The target is a DNA-binding response regulator of the OmpR family from Micromonosporaceae, possibly a single domain of it.

Target sequence: MNATANAPVVLIAEDDEDIRDLIAWKLEVAGFRTLHAGNGRTAVELAAEHQPDAAVLDITMPVMDGLEVCQNLRSERGTATIPVLMLSARVNESDIESGFGAGADDYLTKPFHPQELLRRLEGLLSASAG

Starting binder sequence: MKEKREMLAERYLENDAVLYILQIYILYEKAIETNPGYPSKKEYKKREPYIKETLEFFLEVVEDKRLKKILKRFIKRFD

Co-folded model of the target and the binder:
């Protein structure tokens, strides 16, 4: 691996502009580059076009929710292996199982602690590199 | 070197706290719109001056220009 390689690119799919910008700010301060999607359709399009190194997907989004986005990513060869961290206000066991059933790699509830988001995302990027 | 690391850690903790609290306000606003058992829109309106005052305080203490921009944009929701 080249020590001067480009920063990892993370797709952020979140319909609330302020939460989306807060996530982007935290990740960019930590050295990531970010792509921004305000809905699930845009998230799938950006993932297909740019093939980010990881995705942070909010479950609750208009048009296409985060579970549908994750399923779409897994169904296409070019995006099938992108690590996915799901964000949700959903805390019950069946909703968490639905996220992992859709192919998510990790799960985090809102409100999330910014350092926990970062730690989980870094863990996903480490595992996918191996 | 230790003092420098403590200053950076303190700054990150301050910014992280602002980020976390903004999330709470945003989620609270969304919950009022979608959850009939939550405080009414009228009850939320009574709290808006206190929320705005808290965010304005954050705007005074936060030094990160980008986080300030996000704070200013969110505060305008109360106008």
């Amino acid at each position: 691996m080249n020590a001067t390689a480009n920063a990892p690119v993370v797709l952020i799919a979140e319909d609330d502009e302020d939460i989306r910008d807060l996530i982007a700010w935290k990740l960019e301060v930590a050295g990531f580059r970010t792509l921004h999607a305000g809905n699930g359709r845009t998230a799938v399009e950006l993932a297909a076009e740019h093939q980010p190194d990881a995705a942070v997907l909010d479950i609750t989004m208009p048009v296409m929710d985060g579970l549908e986005v994750c399923q779409n990513l897994r169904s296409e060869r070019g995006t099938a292996t992108i690590p996915v961290l799901m964000l949700s206000a959903r805390v019950n066991e069946s909703d968490i199982e639905s996220g992992f059933g859709a192919g998510a790699d990790d799960y985090l509830t809102k409100p999330f602690h910014p350092q926990e988001l970062l730690r989980r995302l870094e863990g996903l990027l480490s595992a996918s590199a191996g | 070197m230790k003092e420098k690391r403590e200053m950076l850690a303190e700054r990150y903790l301050e910014n992280d706290a602002v980020l976390y609290i903004l999330q709470i306000y945003i989620l609270y606003e969304k919950a009022i719109e979608t959850n009939p058992g939550y405080p009414s829109k009228k009850e939320y309106k009574k709290r808006e001056p206190y929320i705005k005052e808290t965010l304005e305080f954050f705007l005074e203490v936060v030094e990160d220009k980008r986080l300030k921009k996000i704070l200013k944009r969110f505060i305008k929701r109360f106008d």

All structures and outcomes here are computed predictions, and none is measured in an assay.

Round 1 makes the replacements R66K and R77Y in the binder's helix 4. The predicted hold on the target is neither tighter nor looser, so the starting design remains the parent sequence. Lysine preserves arginine's positive charge at 66, along with its packing on target W25 and its salt bridge to E28. Tyrosine at 77 gives up salt bridges to target D16 and D18 and finds no steady partner, which suggests those bridges are dispensable.

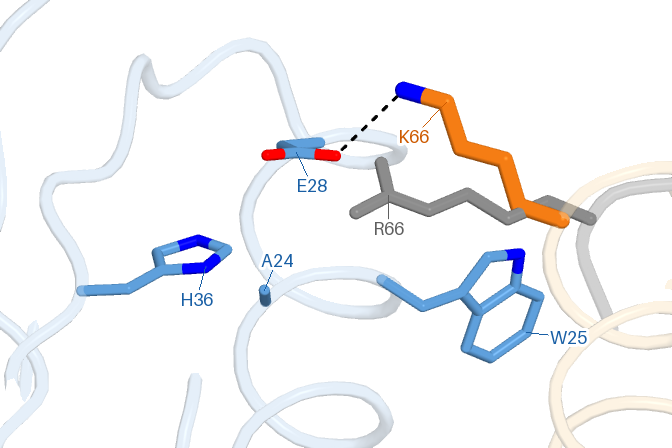
R66K beside target W25 and E28, with the old side chain gray, the new one orange and target residues blue. In every panel, a dashed line is a polar contact in that particular model; the text counts only contacts that most of the models share.

After D64V and R73Y in round 2, the binder is predicted to bind more loosely, and both are dropped. In the parent sequence, loop residue D64 hydrogen-bonds to target W25, while R73 forms salt bridges with target E17, D18 and D21. The variant cannot be placed confidently on the target. Valine's side chain cannot hydrogen-bond and tyrosine lacks the positive charge, so either loss could be responsible.

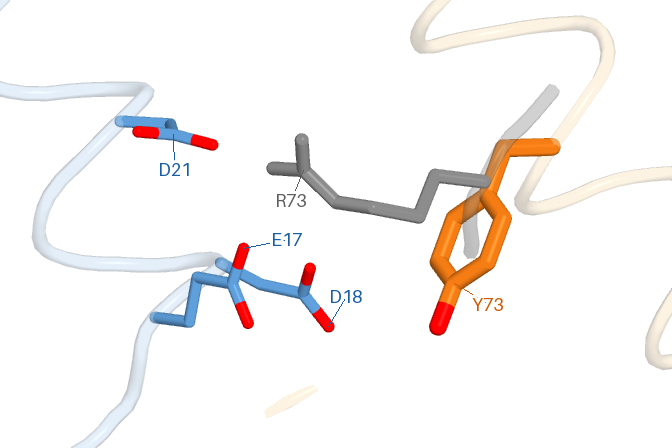
R73Y with target E17, D18 and D21.

Under L27I, I70V and R77W in round 3, predicted affinity holds steady, and the parent sequence stays. In helix 2, isoleucine at 27 rests on target K110 and P111 just as leucine does. The smaller V70 trades target D21 and L22 for D18, and W77 makes no lasting contact. Binder R66 now touches target D21, while R73 lets go of E17 and D21, so some rearrangement along this acidic patch appears tolerable.

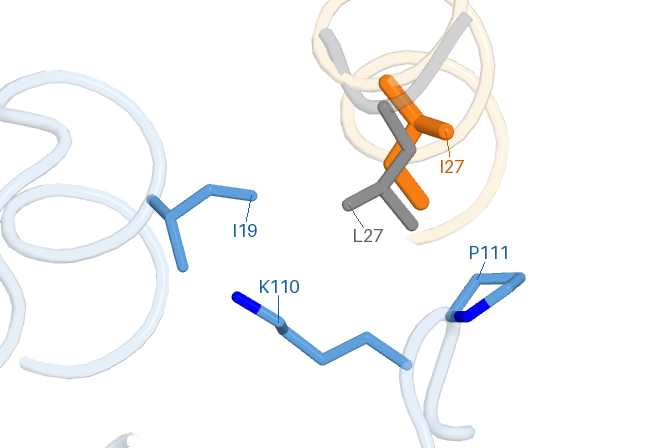
L27I with target I19, K110 and P111.

Round 4 brings I32L, L67I and R77K. Between the parent sequence and this variant, the better predicted binder is the variant by a wide margin, and all three replacements carry forward. Position 32 has no steady target contact before or after, and 67 still packs on target W25. K77 keeps the salt bridge to target D18 but not to D16.

Elsewhere, binder D16 gains a hydrogen bond to the target's Q115 backbone, binder I70 reaches target D18, and binder L22 leaves target L22. The helices may seat better, but these small shifts do not single out any replacement.

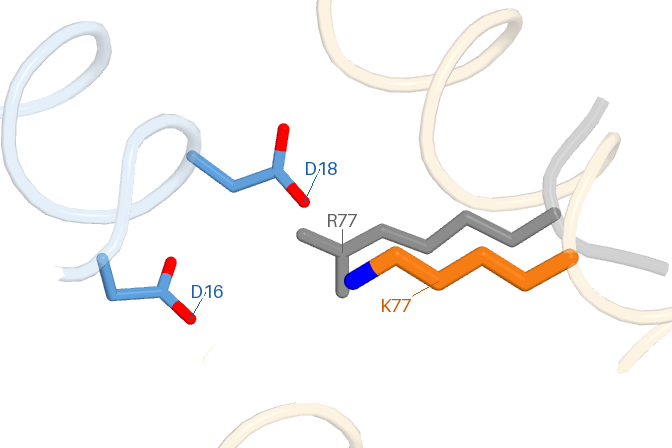
R77K with target D16 and D18.

In round 5, the L19M and Q23V variant's affinity is estimated to be far below that of the parent sequence, and it is discarded. Both positions lie in helix 2. Methionine extends leucine's contacts with target L22 and W25 to K26, F112 and P114. Valine keeps only target P111, losing glutamine's packing on L22 and F112 and its hydrogen bond to the F112 backbone. Binder D16 also loses its bond to target Q115. The extra packing plausibly fails to repay the lost hydrogen bonds.

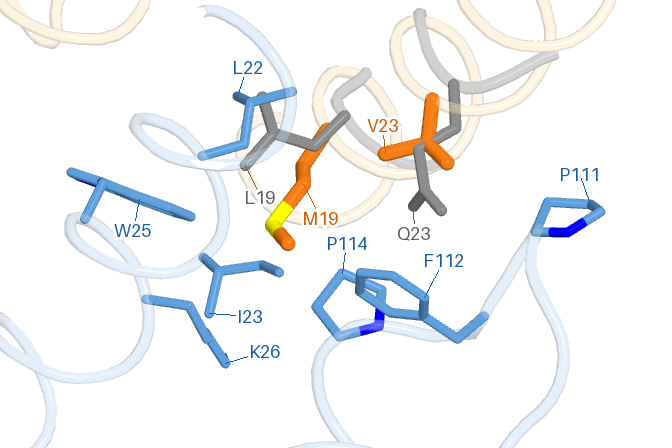
L19M and Q23V with target L22, W25, K26, P111, F112 and P114.

Round 6 introduces I24T and R66V. The predicted hold on the target is tighter, and this variant becomes the parent sequence. Threonine, branched like isoleucine but smaller and more polar, still touches target P111. Valine at 66 stays against target W25 while giving up the salt bridge to E28. A compact nonpolar group may suit the tryptophan ring, and that exposed bridge seems unnecessary, though the gain could equally come from T24.

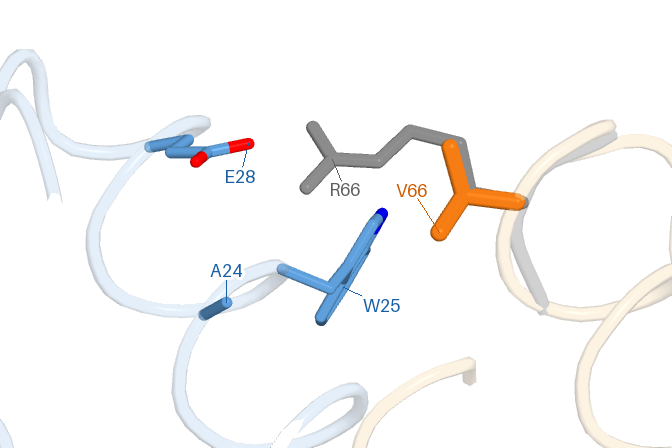
R66V with target A24, W25 and E28.

After L27Y and K69R in round 7, the binder likely binds more loosely in the model, so neither is kept. Tyrosine retains leucine's contacts with target K110 and P111 and adds I19. Position 69, in helix 4, has no steady contact as either residue. The contacts do not explain the decline, although the ring may be too bulky for this spot.

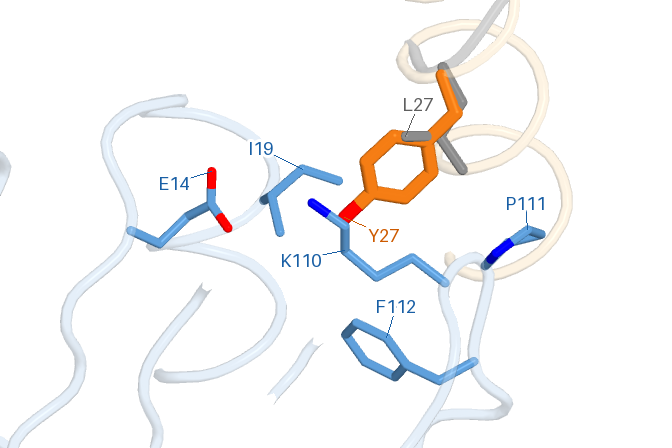
L27Y with target I19, K110, P111 and F112.

Under D16G, D64E and I70L in round 8, predicted affinity falls sharply, leaving the parent sequence in place. No reliable bound arrangement emerges. Glycine removes the side chain that pairs with target K26 and packs on P114, and it also tends to destabilize helices. Glutamate lengthens the hydrogen-bond partner of target W25, and leucine reshapes the side chain lying on target D18, D21 and L22. Any of these could contribute.

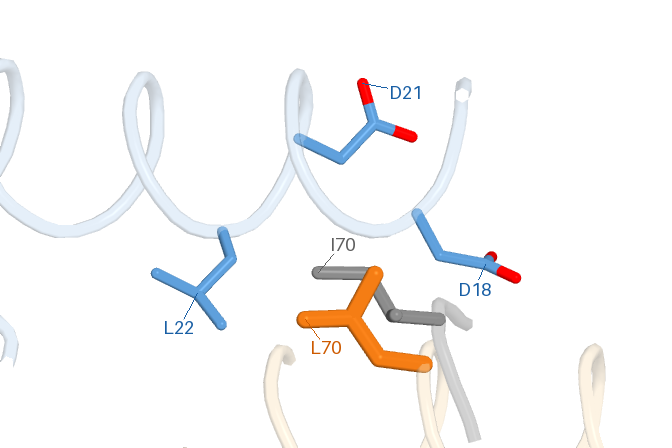
I70L with target D18, D21 and L22.

Round 9 pairs Q23M with L27Y. Of the two sequences, the parent is expected to bind better, and it stays. Methionine preserves glutamine's packing on target L22, P111 and F112 but cannot make its hydrogen bond to the F112 backbone. Y27 keeps target P111 and trades K110 for A89, while binder I70 loses target L22. This fits a role for the glutamine's amide, but L27Y also features in round 7's decline and could account for this one.

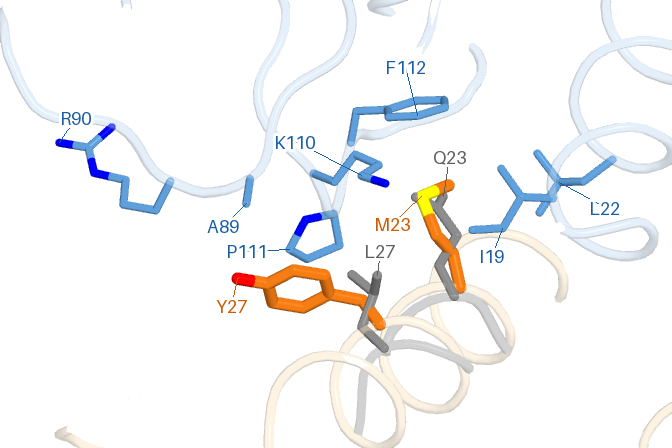
Q23M and L27Y with target L22, A89, K110, P111 and F112.

In round 10, the variant with L19V, L22F and T34K, all in helix 2, has an estimated affinity close to that of the parent sequence, which is retained. V19 still covers target L22 and W25 and adds P114. Phenylalanine at binder position 22 reaches target L22, where the leucine has no steady contact, and binder Q23 picks up target I19. Position 34 stays clear of the target. The added nonpolar contacts bring no evident net benefit.

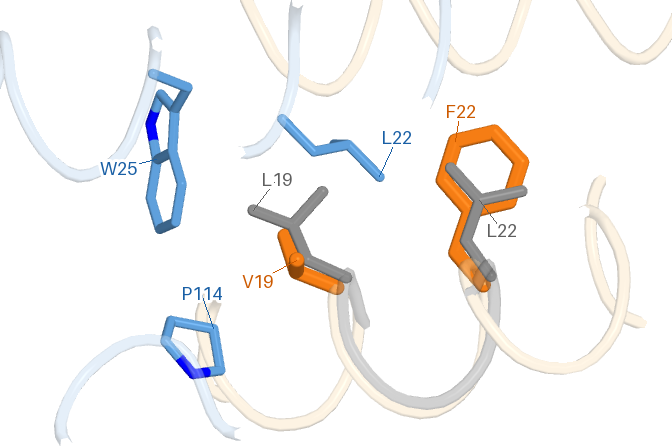
L19V and L22F with target L22, W25 and P114.

Round 11 makes N15R and L27M. The predicted hold on the target is much looser, and both are set aside. Arginine at 15, in helix 2, packs on target W25 as asparagine does. Methionine keeps target K110 and P111 and adds A89, while binder Y12 gains target V29. The contacts leave so large a drop unexplained, though a new positive charge near target K26 or a poorer fit at 27 might contribute.

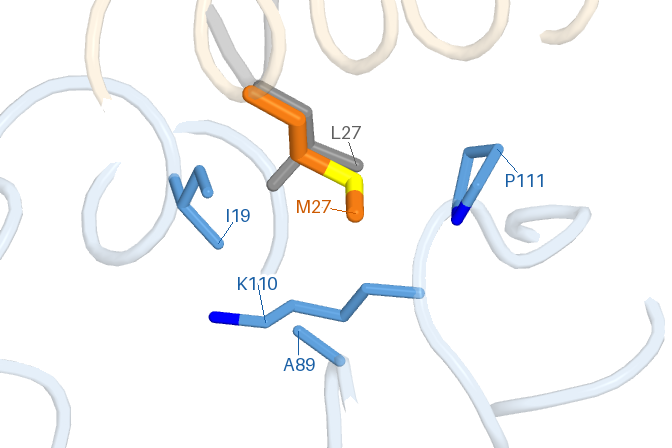
L27M with target A89, K110 and P111.

After L19I, V66K and I70M in round 12, the binder is expected to bind far more loosely, so the parent sequence stands. Binder I19 keeps target L22 and W25 and adds P114. K66 stays on target W25 and restores the salt bridge to E28. M70 keeps target D21 and L22 but exchanges D18 for W25, and binder R73 loses target E17. The longer methionine may shift helix 4, though it is not tested alone. Regaining the E28 bridge does not rescue this combination.

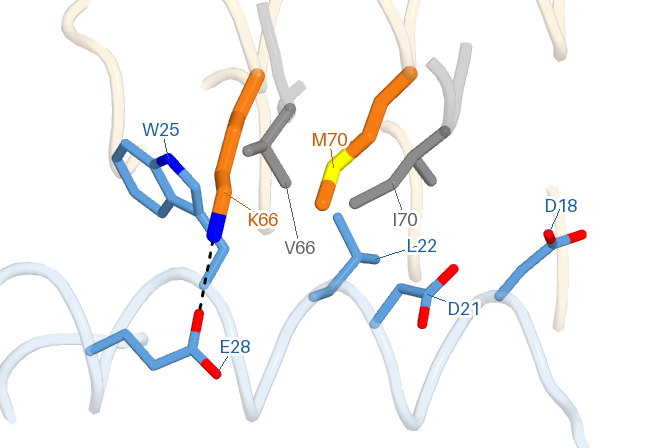
I70M and V66K with target D18, D21, L22, W25 and E28.

Under Y20L, K30A and I70R in round 13, computed affinity drops steeply, and none is carried forward. The model finds no convincing placement for the binder. In helix 2, leucine replaces the ring lying across target P111, F112 and H113, and alanine removes a lysine that by now only grazes target D15 and D16. Arginine at 70 might seem suited to target D18 and D21, but it also puts a charge where isoleucine meets the nonpolar L22. That mismatch and the lost ring are both plausible causes.

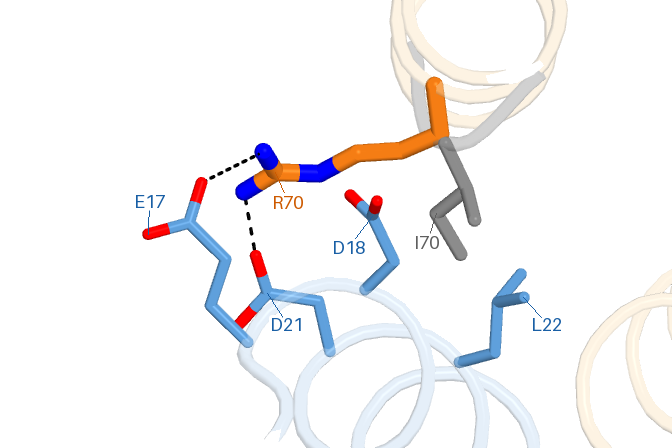
I70R with target E17, D18, D21 and L22.

Round 14 combines Q23W, D64W and R73K. Between this variant and the parent sequence, the parent is by far the better predicted binder and is kept. The variant's position on the target is too uncertain to read contacts from. Bulky tryptophans replace the side chains that hydrogen-bond to the target's F112 backbone and to W25. Lysine keeps the charge facing target E17, D18 and D21, but lacks arginine's broad hydrogen-bonding head. Their separate effects cannot be told apart.

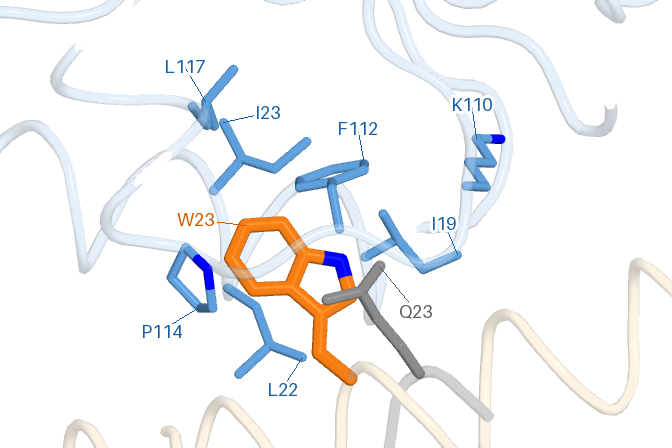
Q23W with target I19, L22, K110, F112 and P114.

In round 15, the L27E and V66Q variant's affinity is estimated to be lower than that of the parent sequence, which again stays. Glutamate gains a salt bridge to target K110 but loses leucine's packing on P111, and glutamine at 66 only brushes target W25. Binder Q23 adds target I19. A surface salt bridge, which competes with water, seems poor compensation for the reduced nonpolar contact at these positions.

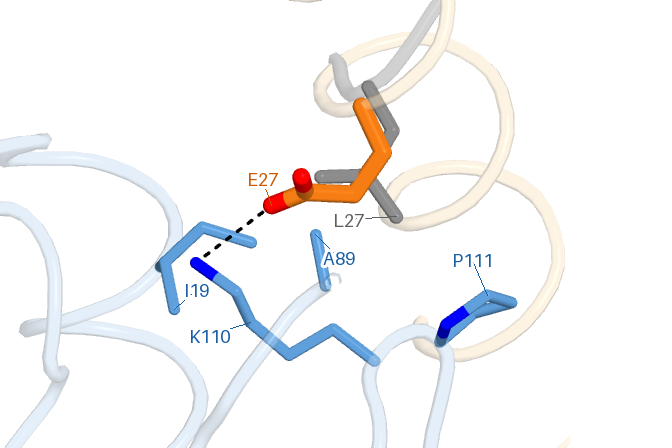
L27E with target I19, K110 and P111.

Round 16 introduces D16R, K30S and R73S. The predicted hold on the target is much looser, and the replacements are dropped. No trustworthy complex is modelled. Arginine at 16 reverses the charge facing target K26, while the serines remove positive charges near target D15 and D16 and opposite E17, D18 and D21. Lost charge matching is a reasonable inference, without pointing to one position.

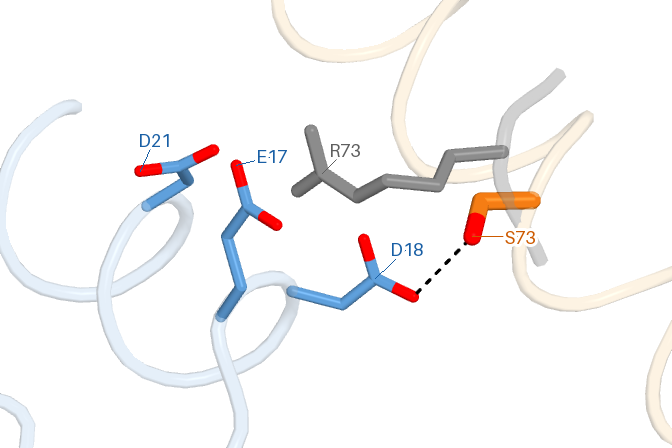
R73S with target E17, D18 and D21.

The best design overall comes from round 6. It carries I24T, I32L, R66V, L67I and R77K, has a confidently modelled interface, and is predicted to bind far better than the starting design.

Final binder sequence: MKEKREMLAERYLENDAVLYILQTYILYEKALETNPGYPSKKEYKKREPYIKETLEFFLEVVEDKVIKKILKRFIKKFD

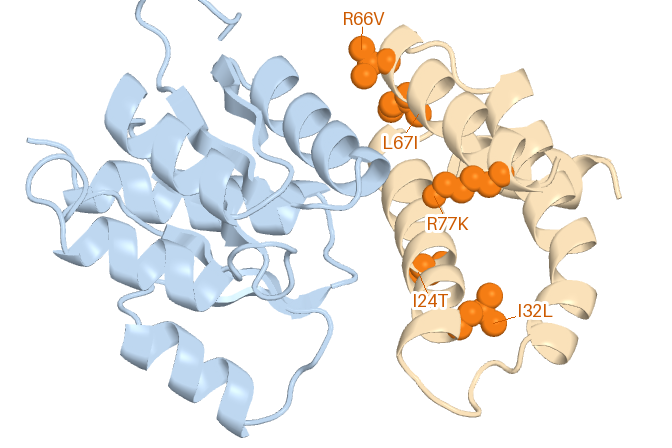
The whole final complex, with the target pale blue, the binder pale orange and side chains that differ from the start as orange spheres.

The predictions favor a binder whose helices 2 and 4 cover the target's nonpolar patch at L22 and W25 and its loop at P111 to H113. Every round changes several residues, so the preferences at individual positions remain inferences.

Around target L22 and W25, the favored binder residues are aliphatic: L19, V66, I67 and I70, with N15 alongside. Valine appears tolerated at 19 and 70. Toward the target's loop, the predictions favor aromatic Y20, small T24, and leucine or isoleucine at 27, while I26 packs on target D18 and I19.

They also favor keeping the binder's polar anchors: Q23 for the target's F112 backbone, D64 for W25, D16 for K26, and R73 for E17, D18 and D21. Every variant that alters one of these is predicted to bind less well. K77 pairs with target D18 but seems less essential.

The predictions discourage combinations that lose those anchors, put tyrosine, methionine or glutamate at 27, or put leucine, methionine or arginine at 70. They give no reason to sacrifice close nonpolar packing for salt bridges to target E28 or K110.